# Fitting a minibinder to a STAS domain

An isoleucine, greasy and branched, sits in a loop just ahead of a helix on the target, a STAS domain-containing protein from Gammaproteobacteria. The binder was a 94-residue helical minibinder. All structures and binding outcomes here were computed rather than measured.

Target sequence: MAKNSKKNKSTAQDITIDCGDLLDISMVNEINQKLKESLSAGRDISINISNIERIDTAGAQMLCAFYQDAKSKKIKCEWTPPSGIFSKSIEQLGLSEHLEIPATS

Starting binder: SSLSEFSPEQLLKLFKSQLSDLRAKLKEYKDYKKLPPDVRKKWKKKAPSRGELHGVYEAQYKQAREAGLDSEEAKEVLEEIKEALEKILEIVEQ

The predicted pose of the binder on its target:
Amino acid sequence: MAKNSKKNKSTAQDITIDCGDLLDISMVNEINQKLKESLSAGRDISINISNIERIDTAGAQMLCAFYQDAKSKKIKCEWTPPSGIFSKSIEQLGLSEHLEIPATS
Amino acid sequence: SSLSEFSPEQLLKLFKSQLSDLRAKLKEYKDYKKLPPDVRKKWKKKAPSRGELHGVYEAQYKQAREAGLDSEEAKEVLEEIKEALEKILEIVEQ
Repeated sequence: MAKNSKKNKSTAQDITIDCGDLLDISMVNEINQKLKESLSAGRDISINISNIERIDTAGAQMLCAFYQDAKSKKIKCEWTPPSGIFSKSIEQLGLSEHLEIPATS
Repeated sequence: SSLSEFSPEQLLKLFKSQLSDLRAKLKEYKDYKKLPPDVRKKWKKKAPSRGELHGVYEAQYKQAREAGLDSEEAKEVLEEIKEALEKILEIVEQ
């Protein structure tokens, strides 16, 4: 069982996953592992997509699969304001509604 | 209910886009052996494991079945995605 040394249950968002600037097949493995680990913690999750300068279909689908998994487990997942490139790529792929990304502009 | 509500047509478009991305990456990786050893070592360290690549393929196959995407074209695209992923792994494992 986890060590419960801090003010347990006092933080609403205590896991942050940084997607960095490149989210393509070369990075999907590393980021997906972090995403899966965050779901096991059962805490609120924040995904940093604000610095993404490149994303491909594999990266986008990974985020979609993660988001759906988090929602099915009733885990709150929030997105930081997306970069312009992220927003355009997601829109071009038709994934905007599936990710529920907040508007940044 | 599933939050993955892609229509079969949307999902096929996404698979085709993924195949195009993978083929571009495979072209980059075909020159992998010509890269300096320290660069190759970094790529190998960052490469997904064979188990992780298999997991990506299985998830996409499951997604296709859940969306009702069972056309011959979709099956061909998914097989080509699998082949491209396996070729990338073979190059990195050298």

Each variant was built on and compared with the baseline, meaning the best design up to that point.

## Binder helix 1 and its neighbours

The starting design had no reliable binding pose. The first variant combined serine 4 to leucine in the N-terminal loop, serine 17 to alanine and glutamine 18 to glutamate in helix 1, and glutamate 52 to aspartate in helix 3. Its predicted interface was worse than the baseline's. Neither design docked convincingly, so contacts could not explain why.

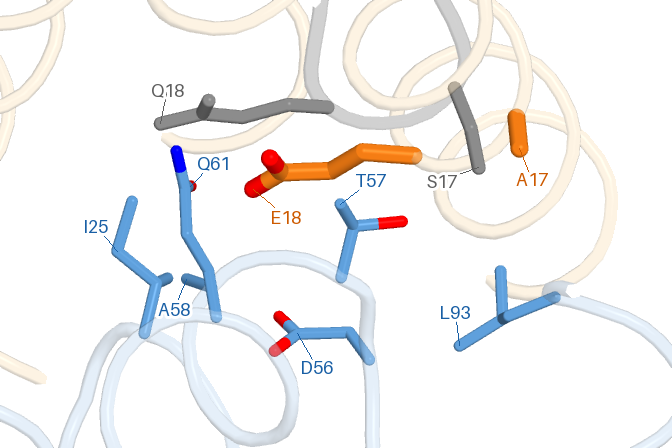
Glutamine 18 to glutamate and serine 17 to alanine, old side chains gray and new ones orange, with target residues including Ile25, Thr57 and Gln61 in blue. Only one of the repeated predictions is pictured each time, with dashes for its possible hydrogen bonds; the text goes by what most predictions agree on, which may be fewer bonds.

Once aspartate 21 to lysine and glutamate 52 to leucine were made, the modelled interaction was undermined. Helices 1 and 3 each lost an acid, and the pose stayed uncertain.

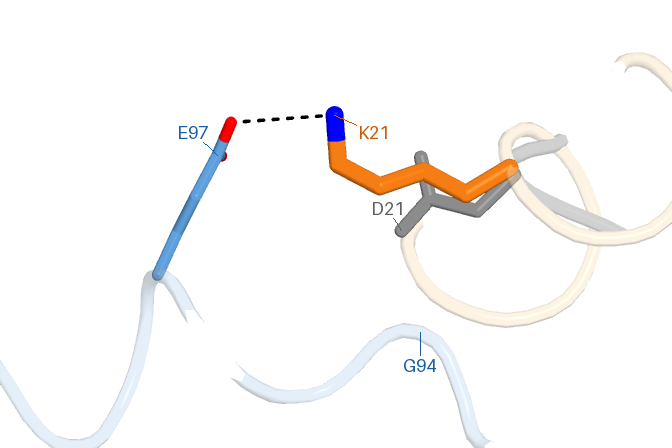
Aspartate 21 to lysine near target Gly94 and Glu97, with the old binder overlaid on the new pose.

Given aspartate 21 to arginine alone, binding was expected to diminish. Both charge reversals had fared poorly, perhaps reflecting a preference for the short acid, though no dependable pose showed this.

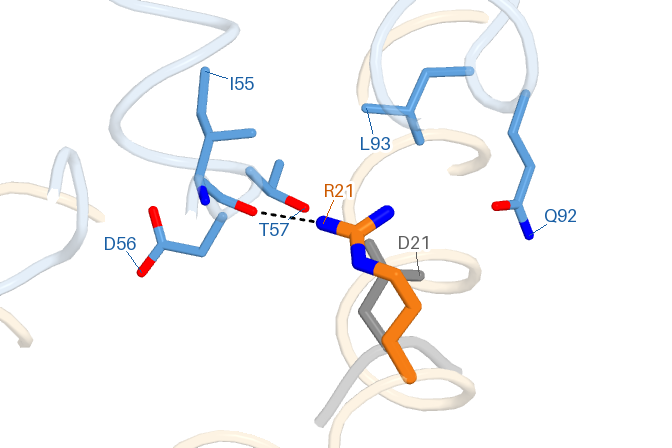
Aspartate 21 to arginine near target Asp56, Thr57 and Leu93, with the old binder overlaid on the new pose.

Carrying phenylalanine 6 to methionine and serine 17 to glutamine, the binder was impaired in predicted binding. The loop lost an aromatic ring and helix 1 gained a longer polar side chain, with placement still unresolved.

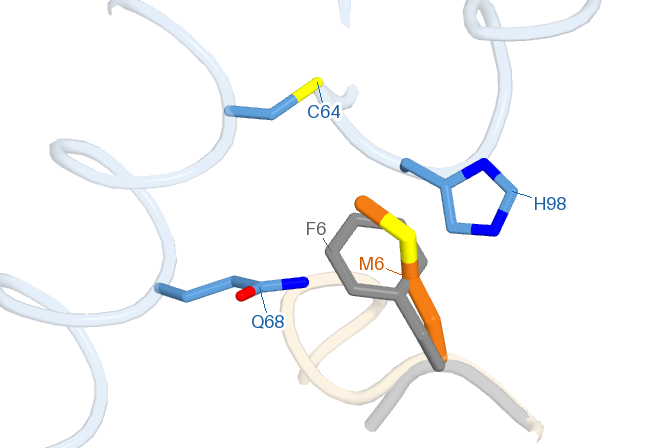
Phenylalanine 6 to methionine near target Cys64, Gln68 and His98, with the old binder overlaid on the new pose.

Under phenylalanine 15 to tryptophan, computed affinity moved downward. The larger ring in helix 1 yielded no trustworthy contacts to interpret.

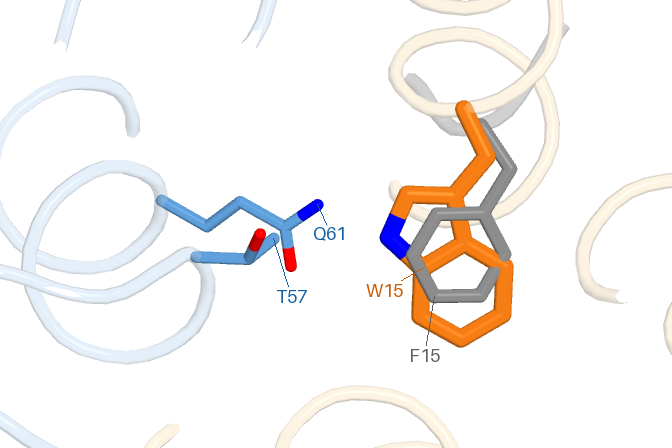
Phenylalanine 15 to tryptophan near target Thr57 and Gln61, with the old binder overlaid on the new pose.

With leucine 22 to proline, the binder was predicted to bind more loosely. The pose remained unsettled, but proline lacks a backbone hydrogen-bond donor and may have disrupted helix 1.

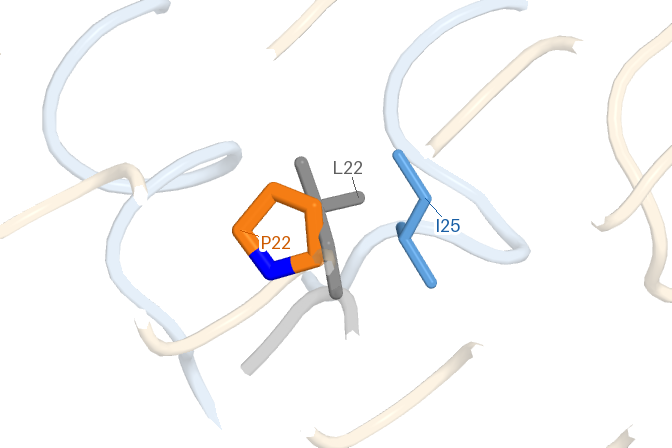
Leucine 22 to proline beside target Ile25.

## Binder helix 3 and the target's Ile25 loop

For serine 4 to asparagine, glycine 51 to alanine, glutamate 52 to asparagine and glutamine 60 to serine together, the predicted interface was better than the baseline's. A credible pose emerged, with binder Asn52 resting against target Asn29, while the other three made no consistent contact. A neutral amide may have suited that spot, and alanine may have steadied helix 3, but no substitution was tested alone. All four entered the baseline.

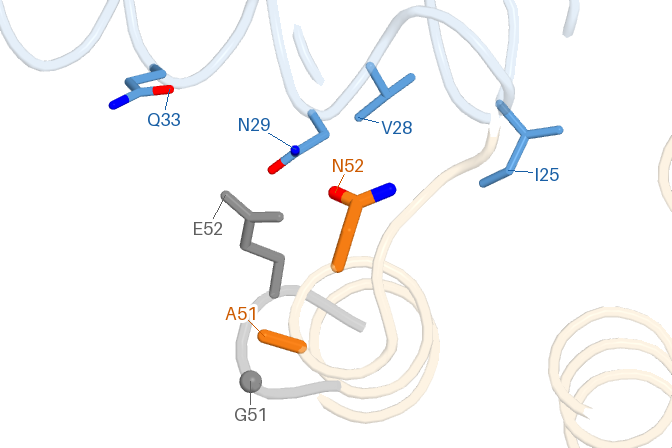
Glutamate 52 to asparagine and glycine 51 to alanine near target Ile25, Val28, Asn29 and Gln33.

Once leucine 14 to threonine, tyrosine 29 to phenylalanine, alanine 47 to valine and leucine 53 to isoleucine were made, the modelled interaction was severely undermined. The pose became unreliable. Binder Leu14, in helix 1, had nestled against target Thr57, Leu93 and Leu95, and binder Leu53 against target Ile25. Binder Tyr29 had only grazed target Ser26, and loop residue Ala47 had no regular partner. Putting a small polar residue against two leucines was one plausible cause.

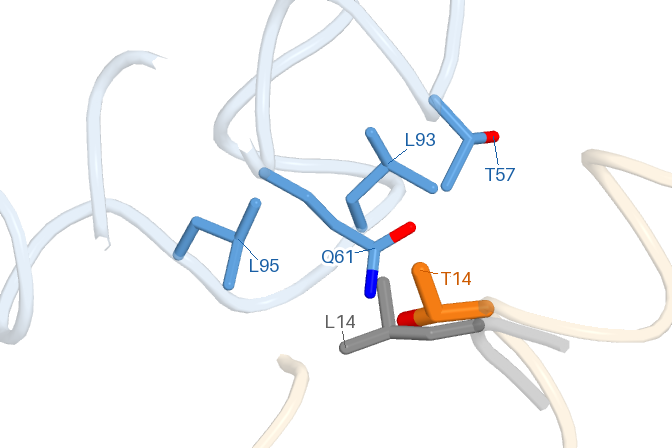
Leucine 14 to threonine near target Thr57, Leu93 and Leu95, with the variant overlaid on the earlier pose.

Given leucine 14 to tyrosine and leucine 53 to glycine, binding was expected to diminish greatly. The same two hydrophobic contacts were altered, and again no clear pose survived. Tyrosine may have been too bulky, while glycine left nothing to cover target Ile25.

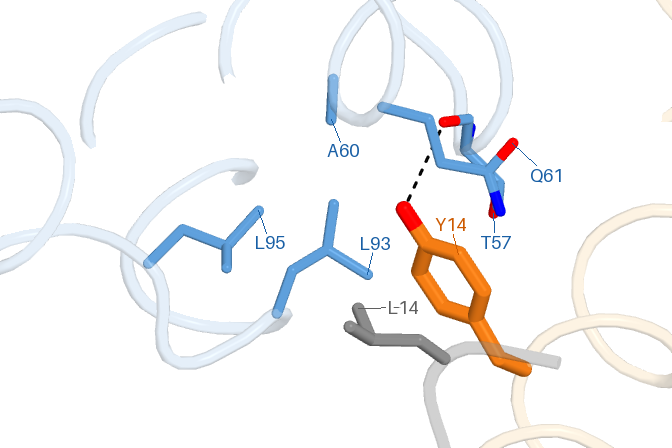
Leucine 14 to tyrosine near target Thr57, Gln61, Leu93 and Leu95.

Carrying only leucine 53 to tyrosine, the binder was impaired in predicted binding. Packing against target Ile25 gave way to uncertain docking. Leucine's size and shape probably suited this position, consistent with the isoleucine and glycine variants.

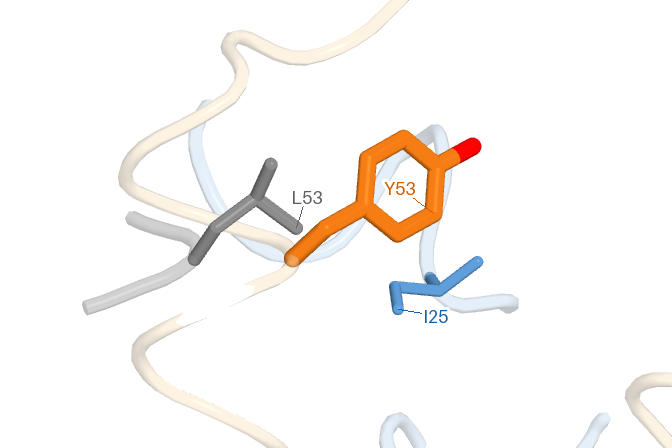
Leucine 53 to tyrosine beside target Ile25.

## The binder's loops and the interface edges

Under glutamate 5 to leucine and glutamate 28 to threonine, computed affinity fell sharply. Binder Glu5 had lain against target His98 and formed a backbone hydrogen bond with it, while Glu28 in helix 1 had made a salt bridge with target Arg54. Threonine could not replace that charge pair, which may have contributed to the loss of a defined pose.

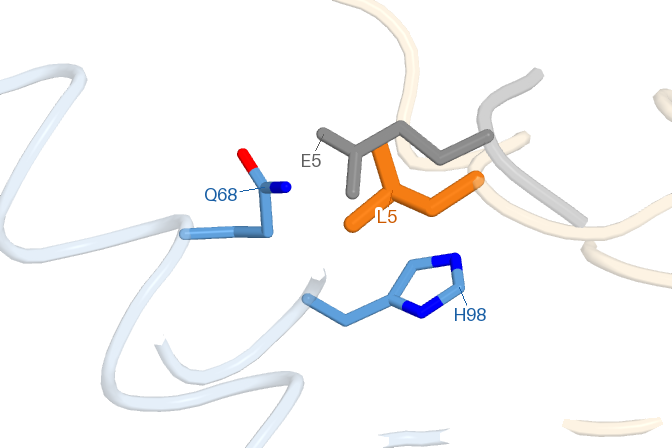
Glutamate 5 to leucine near target Gln68 and His98, with the variant overlaid on the earlier pose.

With glutamate 5 to threonine and proline 48 to leucine, the binder was predicted to bind more loosely, and its placement became doubtful. Binder Pro48 had merely brushed target Ile25 and Ser26, but may have stiffened its own loop. Both Glu5 replacements fared badly, though neither was isolated.

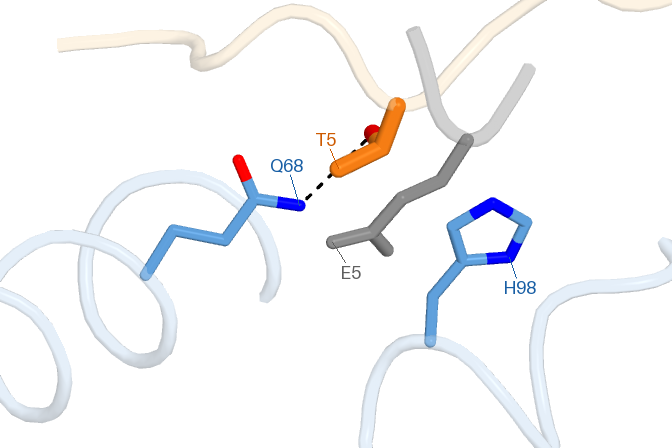
Glutamate 5 to threonine near target Gln68 and His98.

## Binder helix 3 along the target's helices

For alanine 59 to isoleucine, the predicted interface was far better than the baseline's. Alanine had made no lasting contact, whereas isoleucine reached target Asn32, Gln61 and Met62, apparently filling a gap between two helices.

Elsewhere, binder Asn4 gained a backbone hydrogen bond with target His98, and binder Gln10 and Gln18 gained hydrogen bonds to target Glu97 and Gln61. Binder Leu14, Ser17 and Asp21 lost their respective contacts with target Leu93, Thr57 and Asp56. Ile59 was carried forward.

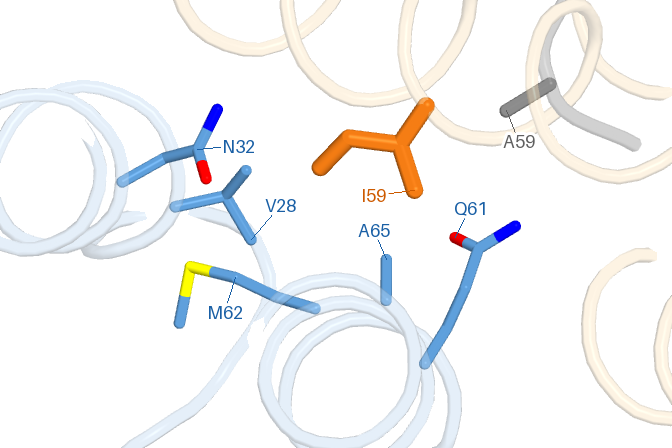
Alanine 59 to isoleucine near target Asn32, Gln61 and Met62.

Once leucine 3 to proline and glutamine 63 to leucine were made, the modelled interaction was greatly strengthened. Loop position 3 only skimmed target Glu97 and His98, before and after. Binder Gln63 had hydrogen-bonded to target Gln61 and touched Ala65, while leucine packed against both. Nonpolar contact may have been worth more than that hydrogen bond, although proline could also have helped by restraining the loop.

Binder Asp21 picked up packing with target Thr57, as did binder Leu53 with target Ile25, and binder Lys25 formed a salt bridge with target Asp56. The recent Asn4 and Gln10 hydrogen bonds disappeared, along with binder Leu14's contact with target Thr57. Both substitutions were kept.

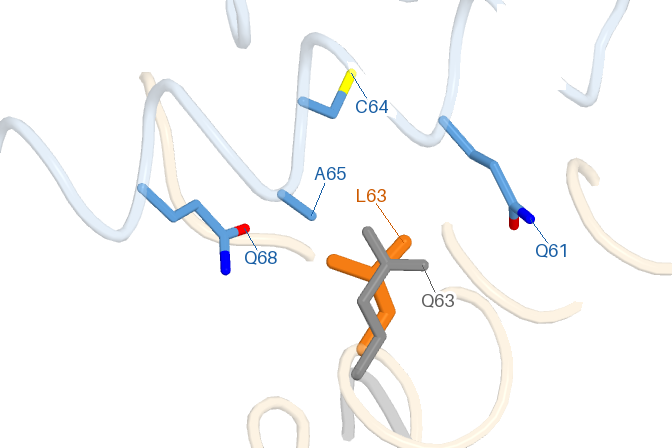
Glutamine 63 to leucine near target Gln61, Cys64, Ala65 and Gln68.

Given leucine 22 to phenylalanine and glycine 55 to threonine, binding was expected to improve. Binder Leu22 had scarcely reached target Ile25, but the larger ring settled against it. Binder Gly55 had just brushed target Val28, whereas threonine, offering both a methyl and a hydroxyl, packed against Val28, Asn29 and Asn32 and hydrogen-bonded to Asn29. Either substitution could have supplied the gain.

Binder Asn52 also gained packing with target Ile25 and a hydrogen bond to its backbone, and binder Glu58 formed a salt bridge with target Lys36. The binder's Gln18 hydrogen bond, Lys25 salt bridge and Leu53 packing were lost. This variant became the baseline.

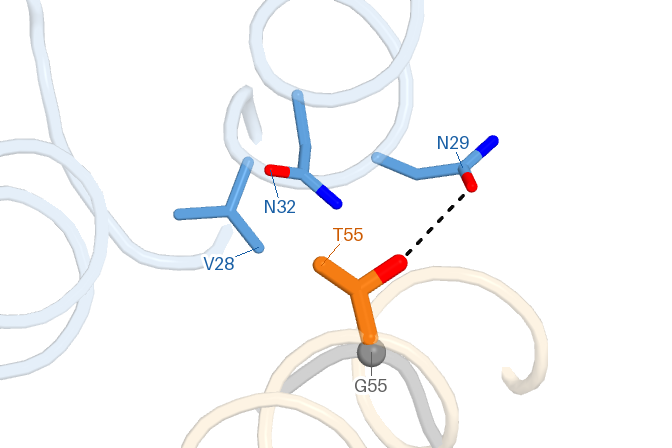
Glycine 55 to threonine near target Val28, Asn29 and Asn32.

## The binder's N-terminal loop at target His98

Carrying phenylalanine 6 to leucine, the binder was essentially unchanged in predicted binding. The ring had contacted target Cys64, Leu95 and His98. Leucine lost Leu95 but added a backbone hydrogen bond with target Gln68, while binder Leu14 gained packing against target Thr57, Gln61 and Leu93. These shifts may have cancelled out, and the baseline kept Phe6.

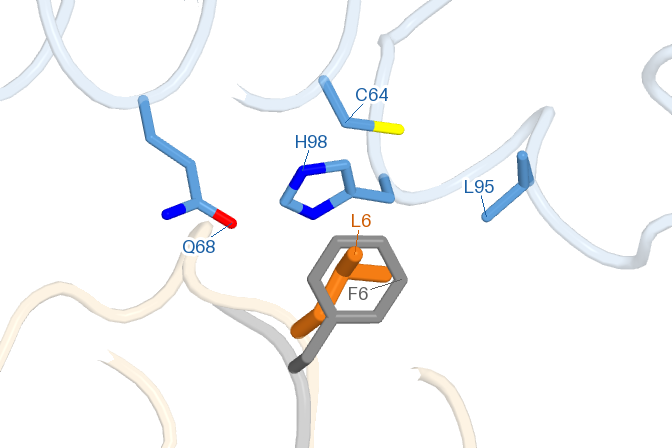
Phenylalanine 6 to leucine near target Cys64, Gln68, Leu95 and His98.

## The whole interface

The best design was the variant that added Phe22 and Thr55 to the accumulated Pro3, Asn4, Ala51, Asn52, Ile59, Ser60 and Leu63. It had a confidently modelled interface and far better predicted binding than the start.

Final binder: SSPNEFSPEQLLKLFKSQLSDFRAKLKEYKDYKKLPPDVRKKWKKKAPSRANLHTVYEISYKLAREAGLDSEEAKEVLEEIKEALEKILEIVEQ

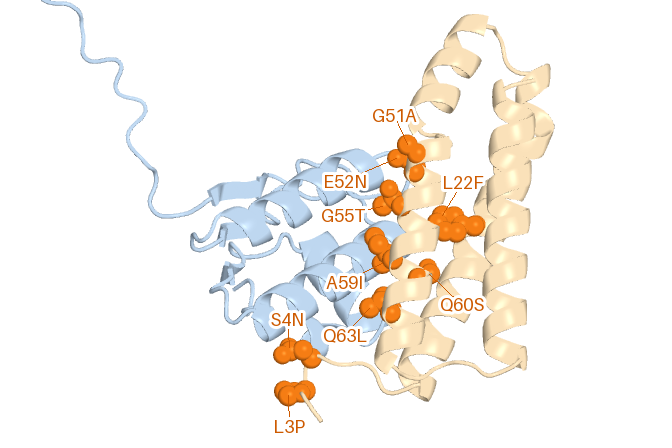
The final complex, with the target pale blue, the binder pale orange and side chains that differ from the start as orange spheres.

The predictions favored aliphatic bulk on helix 3 against target Gln61, Met62 and Ala65. Binder Ile59 had the clearest support, while Leu63 came with another substitution. They also favored surrounding target Ile25 with nonpolar surface, supplied by binder Phe22, Pro48, Val56, Leu85 and the chain of Lys25.

Compact polar residues suited the border: binder Asn52 at target Ile25's backbone, Thr55 at target Asn29, Ser60 at target Gln61 and Asp21 at target Thr57. Binder Glu58 and Lys62 complemented target Lys36 and Asp69, although binder Glu66 left a like charge near Asp69. At target His98, binder Asn4 bonded to the backbone, and position 6 accepted phenylalanine or leucine.

The predictions disfavored Trp15, Arg21 and Pro22 in the starting binder, and later Tyr53. Variants replacing Glu5, Leu14 or Glu28 also fared worse, but always alongside other substitutions, so those cautions were less certain.